Designing a minibinder against a Clostridium DUF3783 protein

The site on this DUF3783 domain-containing protein from Clostridium posed a problem of mixed chemistry. Aromatic and aliphatic side chains lay among charged ones, so a binder had to cover greasy surface without leaving polar groups buried and unpaired. The starting design was a 63-residue minibinder with three helices. All structures and binding effects described here were computed, not measured.

Target sequence: MIGLNRKVLLVYGFNEEEKSILKKLVIENKIPSFKCIDKSMATNSLECILCDVDNSKYYGELPEEKVVLFNSCKDKEVTKAISTIKENISMDVIFAMVTETSVKWSFKELLEHLIEEREWFKNNSK

Starting binder: QSLREIRRFIARFKREFRRAARRGDRRRLRRLIRDLLRAGREDFGSAAFLQMLAEALDYLKEN

The two are predicted to dock like this:
């Protein structure tokens, strides 16, 4: 699968100003490049999204959350991107990694799961 | 990984991280962060590990 080893951030829920800042951060802070996921892609698998394959168009609703998914990024790239995005864009972002399991799921399925985990974390932070 | 295992890992991580931070043990702090990164790669999109990592990184920046 050509896209599975692609070093890229999959980003969802950022507005146009925030995307412009992200582009600057890729160049200036040397964080990995990104591909935007929009609502219409929600029923496509992450595998399809990573390979730039459009299988279906989604017309329904998705939660309004900011999400950054790391695909094939090294440890230092992940930590630097998290710090850089939080400092320059938003403190309220769900970060996760694309895994062998999650790559097969639709973005909608993954987003719902990530929100559930975030809510658990908030409620159990003490 | 099950939700129970994730929760147990996070609780243990918080305790160990706070202990290492109080002692100024930067080698141990780096090792703990590496463990979080590995856990995040081995699980189905677990946001809890990366959210914990984000908090740990904030703490190190401030200290």
């Amino acid at each position: 699968m050509i896209g599975l080893n692609r070093k890229v951030l999959l980003v969802y829920g950022f507005n146009e100003e925030e995307k412009s800042i992200l582009k600057k951060l890729v160049i200036e802070n040397k964080i990995p490049s990104f591909k935007c996921i929009d609502k219409s892609m929600a029923t496509n698998s992450l595998e399809c999204i990573l390979c730039d394959v459009d299988n279906s168009k989604y017309y329904g609703e998705l939660p309004e959350e900011k999400v950054v998914l790391f695909n094939s990024c090294k440890d230092k790239e992940v930590t630097k991107a998290i710090s850089t995005i939080k400092e320059n864009i938003s403190m309220d972002v769900i970060f996760a990694m694309v895994t062998e399991t999650s790559v097969k799921w639709s973005f909608k399925e993954l987003l719902e799961h990530l929100i559930e985990e975030r809510e658990w974390f908030k409620n159990n932070s003490k | 990984q099950s939700l129970r295992e994730i929760r147990r890992f996070i609780a243990r991580f918080k305790r160990e991280f706070r202990r290492a931070a109080r002692r100024g043990d930067r080698r141990r702090l780096r090792r703990l962060i590496r463990d979080l990164l590995r856990a995040g790669r081995e699980d189905f999109g677990s946001a809890a590990f990366l959210q914990m990592l984000a908090e740990a990184l904030d703490y190190l920046k401030e200290n």

Below, residues numbered 70 or higher belong to the target, and all others to the binder.

1. A11L, K14Y and A47F together raised predicted affinity over the starting design. Ala11 in helix 1 had made no steady contact, whereas leucine reached the target's Trp120 and Asn124. Tyr14 traded lysine's hydrogen bond to the Ser125 backbone for one to the Lys126 backbone, and rested against both residues and Phe121. In helix 3, Phe47 gave up alanine's Leu114 contact and backbone hydrogen bond to Glu117, but lay against Ile94, Glu117, Arg118 and Phe121. The larger side chains probably buried more nonpolar surface, though none could be credited alone. All three were carried forward.

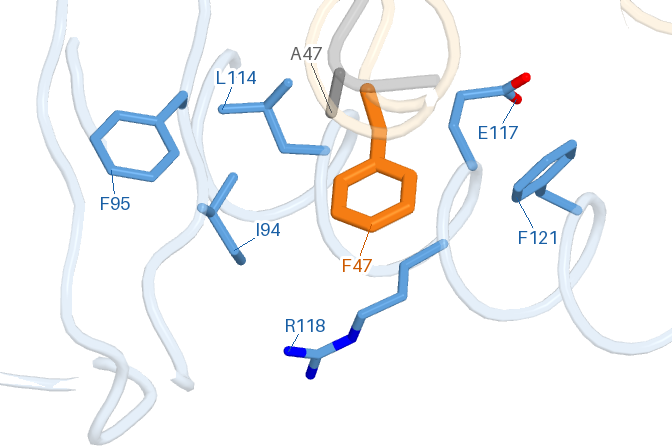
A47F near the target's Ile94, Glu117, Arg118 and Phe121, with the old side chain gray, the new one orange and target residues blue. These views use one predicted model apiece and draw its polar contacts as dashes; the description keeps to bonds found in a majority of the models.

2. With S46P and A54S added, modelled affinity rose. Ala54 in helix 3 had only grazed the target's Ile82 and Lys86, while serine hydrogen-bonded to Lys86, plausibly suiting this polar edge. Position 46 stayed marginal, although proline may have stiffened the loop before helix 3. The binder's Asp43 also gained a backbone hydrogen bond to Thr101. Both mutations were kept, making this the best design so far.

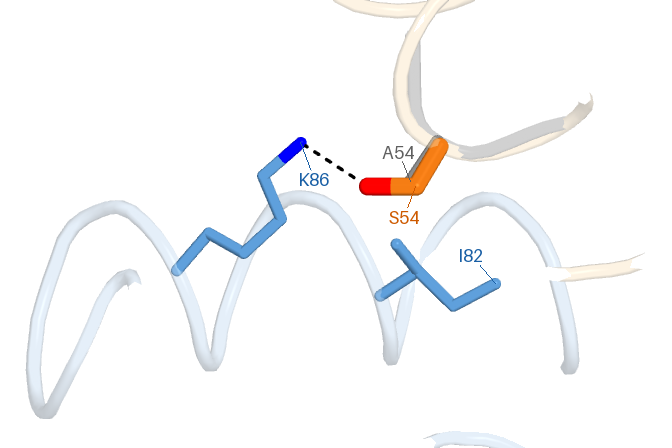
A54S beside the target's Ile82 and Lys86.

3. The R41Y, F47W mutant was predicted to bind far worse than the best design so far. It gave no reliable pose, so only the old contacts offered clues. Arg41 in helix 2 had formed a salt bridge with the target's Asp75, hydrogen-bonded to the Cys73 backbone and leaned on Met97. Tyrosine lacked its charge, and tryptophan may have been too bulky at position 47.

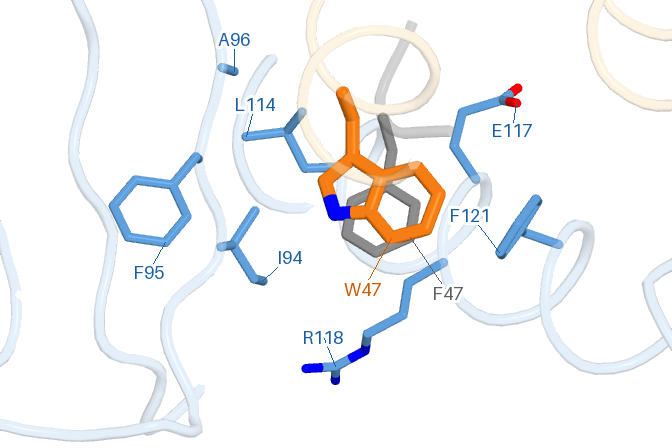
F47W among the target's Ile94, Leu114, Glu117, Arg118 and Phe121.

4. Computed affinity decreased sharply after D43E, Q51I and E55M. In helix 3, Ile51 added contact with the target's Arg118, and Met55 reached Phe121. In the loop, however, Asp43's backbone hydrogen bonds to Thr99 and Thr101 gave way to Glu43 contacting only Thr101, and neighbouring Phe44 left Trp105 and His113. The extra packing apparently could not offset a displaced loop.

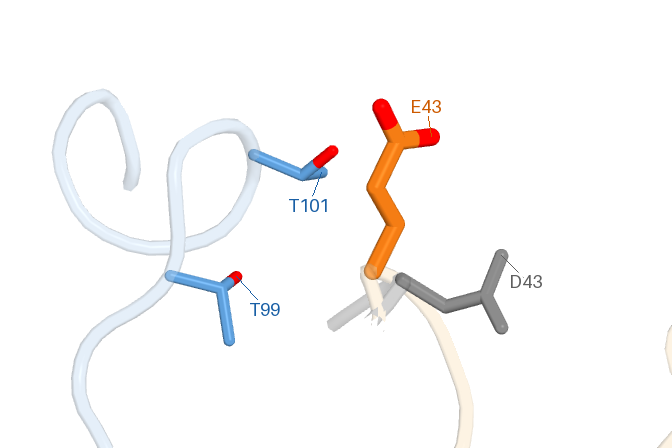
D43E beside the target's Thr99 and Thr101.

5. D43E, A48S and M52V were flagged as a predicted loss. Glu43 only brushed the target's Thr101, and Phe44 left Trp105. In helix 3, Ser48 exchanged alanine's packing against Phe121 for a hydrogen bond to the Phe95 backbone, while Val52 kept methionine's contact with Phe121. The binder's Leu37 lost Val78 and Thr79, suggesting a wider shift in fit.

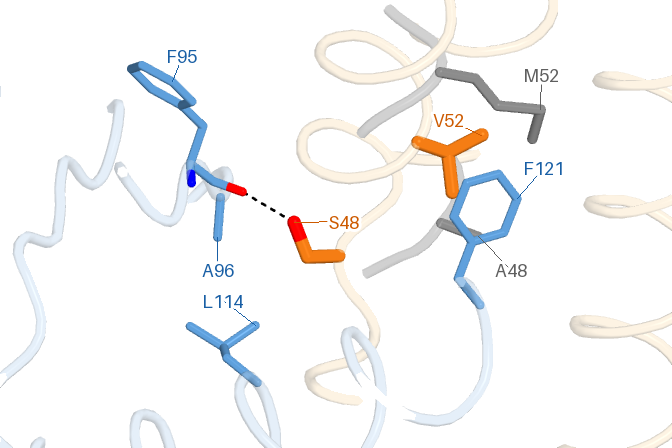
A48S and M52V near the target's Phe95 and Phe121, with the old binder laid onto the new pose.

6. Putting in I10L and D43E made expected affinity fall steeply. Ile10 in helix 1 had nestled against the target's Trp120 and Phe121, but leucine held neither, perhaps because it branches differently. Glu43 had no steady partner, and Phe44 again lost Trp105 and His113.

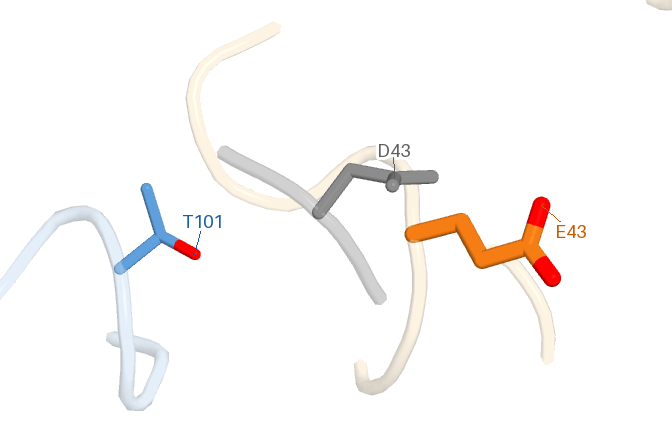
D43E near the target's Thr101.

7. For D35E with A48S, the computed verdict was a large loss. Position 35 in helix 2 made no lasting target contact as either acid. Ser48 merely skimmed the target's Glu117, Trp120 and Phe121, and the loop lost Asp43's backbone hydrogen bonds and Phe44's contact with Trp105. A hydroxyl may have suited this greasy spot less well than alanine's plain methyl.

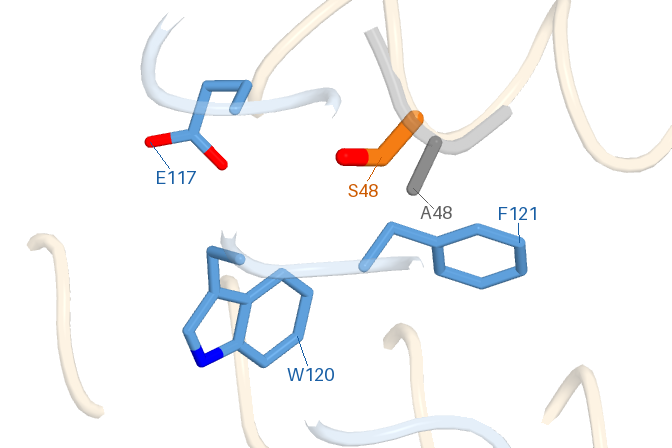
A48S near the target's Glu117, Trp120 and Phe121.

8. I10L, L32V and E55M lowered modelled affinity greatly. Leu10 kept the target's Phe121 but lost Trp120, Met55 hardly reached Phe121, and position 32 in helix 2 stayed off the interface. Phe44 left Trp105 and His113, while Asp43 lost its bond to Thr99 and approached the like-charged Glu100, a likely repulsion.

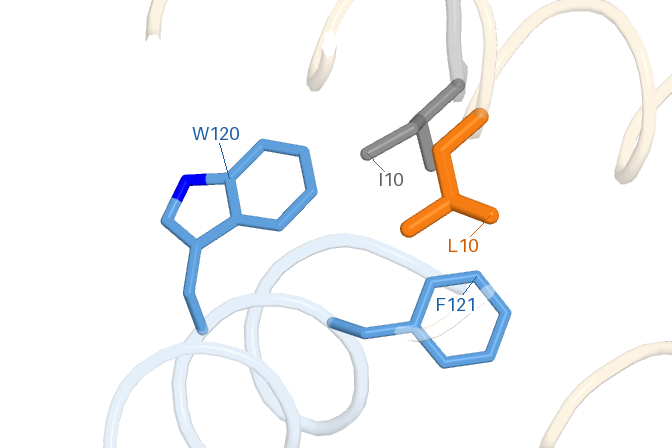
I10L beside the target's Trp120 and Phe121.

9. The F9G, A48S mutant was predicted to be a much weaker binder. Ser48 only grazed the target's Phe121, and position 9 had no steady target contact before or after. These small changes did not explain so large a loss. Glycine may have destabilised helix 1, since it favours helices poorly and offers no side chain for internal packing.

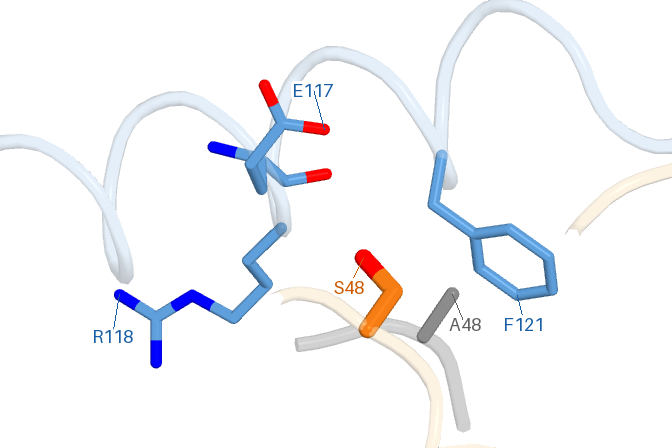
A48S near the target's Glu117, Arg118 and Phe121.

10. Following I10V, Q51N and S54N, computed affinity decreased greatly. Val10 retained the target's Trp120 and Phe121, but the shorter Asn51 lost glutamine's contact with Phe121. Asn54 touched Lys86 without serine's hydrogen bonding, and Asp43's backbone bonds disappeared. Similar polarity seemed insufficient when side-chain length changed.

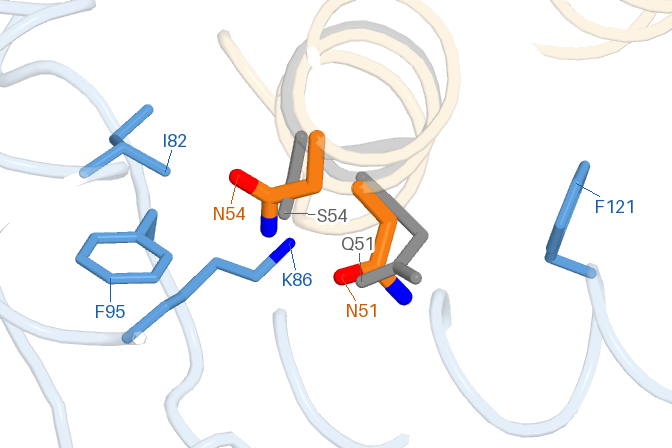
S54N and Q51N with the target's Ile82, Lys86, Phe95 and Phe121.

11. Y14A, F44P and Y59W were flagged as a large predicted drop. Ala14 kept the target's Phe121 but lost Ser125 and Lys126. Phe44 had lain against Trp105, His113 and Glu117, whereas proline only brushed Thr99, Thr101 and Ser102, and Asp43's backbone bonds went too. Position 59 in helix 3 stayed off the interface. Removing two contacting rings probably exposed much target surface.

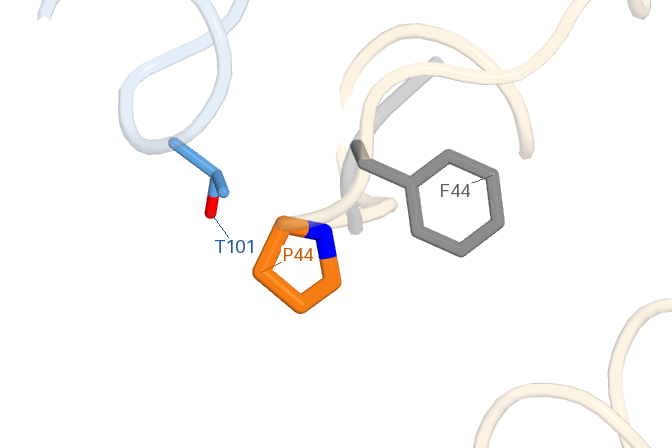
F44P near the target's Thr101, with the old binder laid onto the new pose.

12. When A48S and M52V went in, expected affinity fell. Ser48 left the target's Phe121 and hydrogen-bonded to Glu117 and the Phe95 backbone, while Val52 stayed on Phe121. Leu37 moved from Val78 and Thr79 to Met97, and Asp43 lost its bond to Thr99. The outcome resembled mutant 5, so that loss had not required D43E.

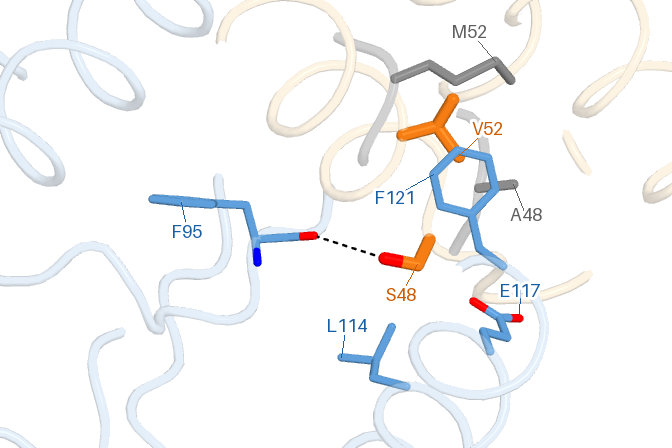
A48S and M52V near the target's Phe95, Glu117 and Phe121, with the old binder laid onto the new pose.

13. A48S with Q51I drew a computed verdict of heavy loss. Ser48 again bonded to the target's Phe95 backbone instead of packing against Phe121, and Ile51 touched both Arg118 and Phe121. Asp43 lost Thr99, and Phe44 lost Trp105 and His113. As in mutant 4, added contacts in helix 3 apparently failed to compensate for the loop.

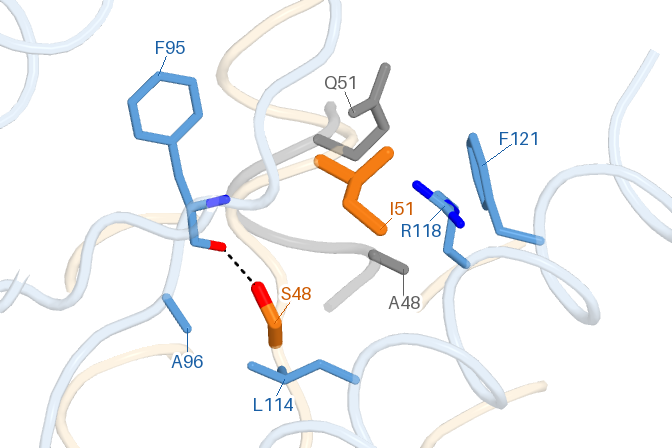
Q51I and A48S near the target's Phe95, Arg118 and Phe121.

14. Through R41E, L57E and D58L, modelled affinity fell drastically. No dependable pose emerged, but each mutation opposed the earlier chemistry. Glu41 put an acid where arginine had paired with the target's Asp75. In helix 3, Glu57 put a charge where leucine had covered Thr79 and Ile82, and Leu58 could not keep aspartate's salt bridge to Lys86.

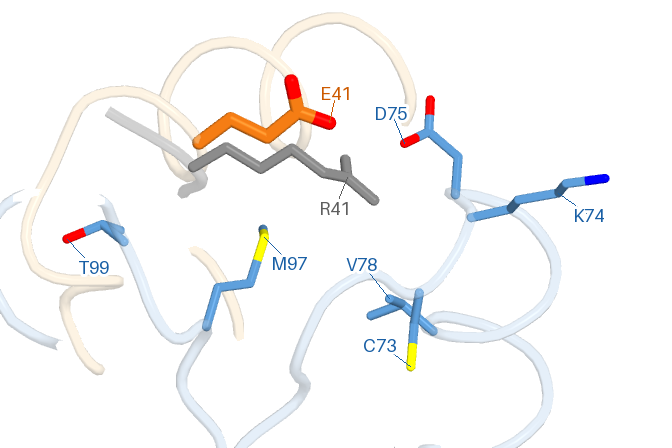
R41E near the target's Cys73, Asp75 and Met97.

15. The D43E, A48S mutant was predicted to bind far more weakly. Ser48 kept its contact with the target's Phe121 this time, but Glu43 only grazed Thr99, and Phe44 lost Trp105 and His113. Phe44 had left Trp105 in every D43E mutant, suggesting that the longer acid disturbed the loop, although the same loss also occurred without it.

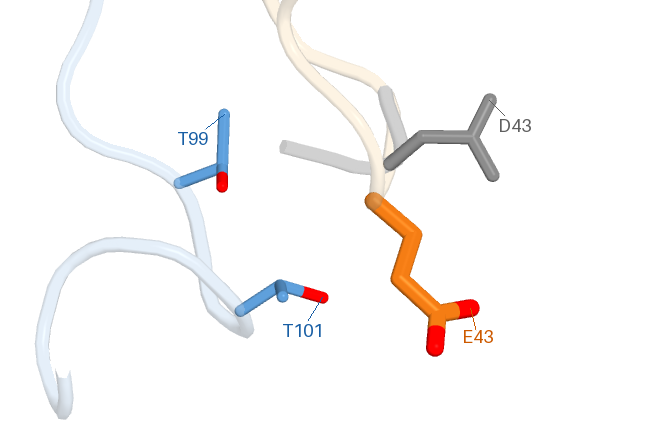
D43E beside the target's Thr99 and Thr101.

16. After F47Y and K61T, computed affinity decreased steeply. Tyr47 kept only the target's Glu117, losing Ile94, Arg118 and Phe121. Like tryptophan, it is larger and more polar than phenylalanine and may have fitted poorly. Thr61, near the end of helix 3, lost lysine's salt bridge to Glu87.

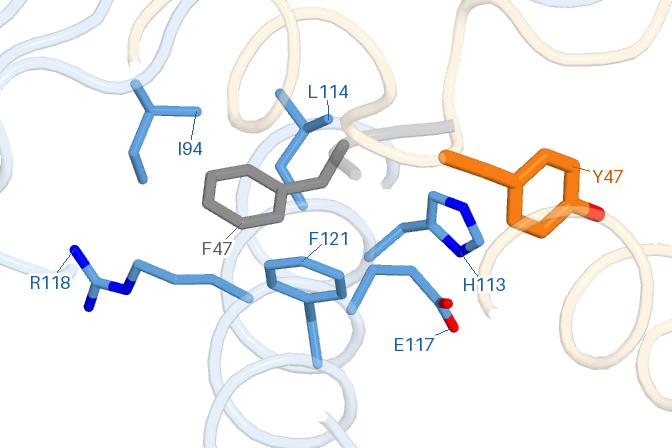
F47Y among the target's Ile94, Glu117, Arg118 and Phe121.

17. F44M and Q51R were flagged as a major predicted loss. Met44 held none of phenylalanine's target contacts. Arg51 still touched Phe121, but the binder's Met52 no longer did. As with proline, the result suggested that position 44 benefited from an aromatic ring.

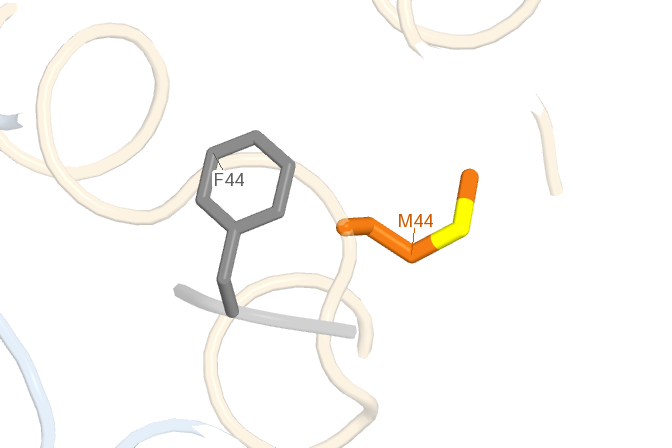
F44M, with the old binder laid onto the new pose and no target residue close enough to be drawn.

The best design overall was mutant 2, carrying A11L, K14Y, S46P, A47F and A54S. It was predicted to bind far better than the starting design, with a confidently modelled interface.

Final binder: QSLREIRRFILRFYREFRRAARRGDRRRLRRLIRDLLRAGREDFGPFAFLQMLSEALDYLKEN

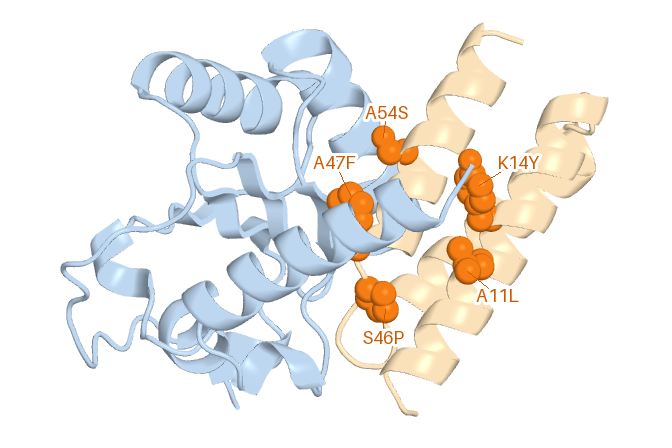
The final complex, with the target pale blue, the binder pale orange and side chains that differ from the start as orange spheres.

Because mutations always came in groups, the preferences at single positions remained inferences. The predictions favored broad nonpolar coverage around the target's Trp120 and Phe121, supplied by the binder's Ile10, Leu11, Tyr14, Phe47, Ala48 and Met52, along with Gln51. Leu37, Leu50, Leu53 and Leu57 covered the adjoining surface, including Val78, Ile82 and Phe95. In the loop, they favored Asp43, with its backbone bonded to Thr99 and Thr101, and aromatic Phe44 against Trp105 and His113.

At the edges, the predictions favored complementary partners: Arg41 for the target's Asp75, Lys61 for Glu87, and Asp58 and the small hydroxyl-bearing Ser54 for Lys86. They argued against removing those charges, replacing Ile10 or Phe44, lengthening Asp43, enlarging Phe47, or putting serine at position 48, and against extra contacts gained at the expense of the loop.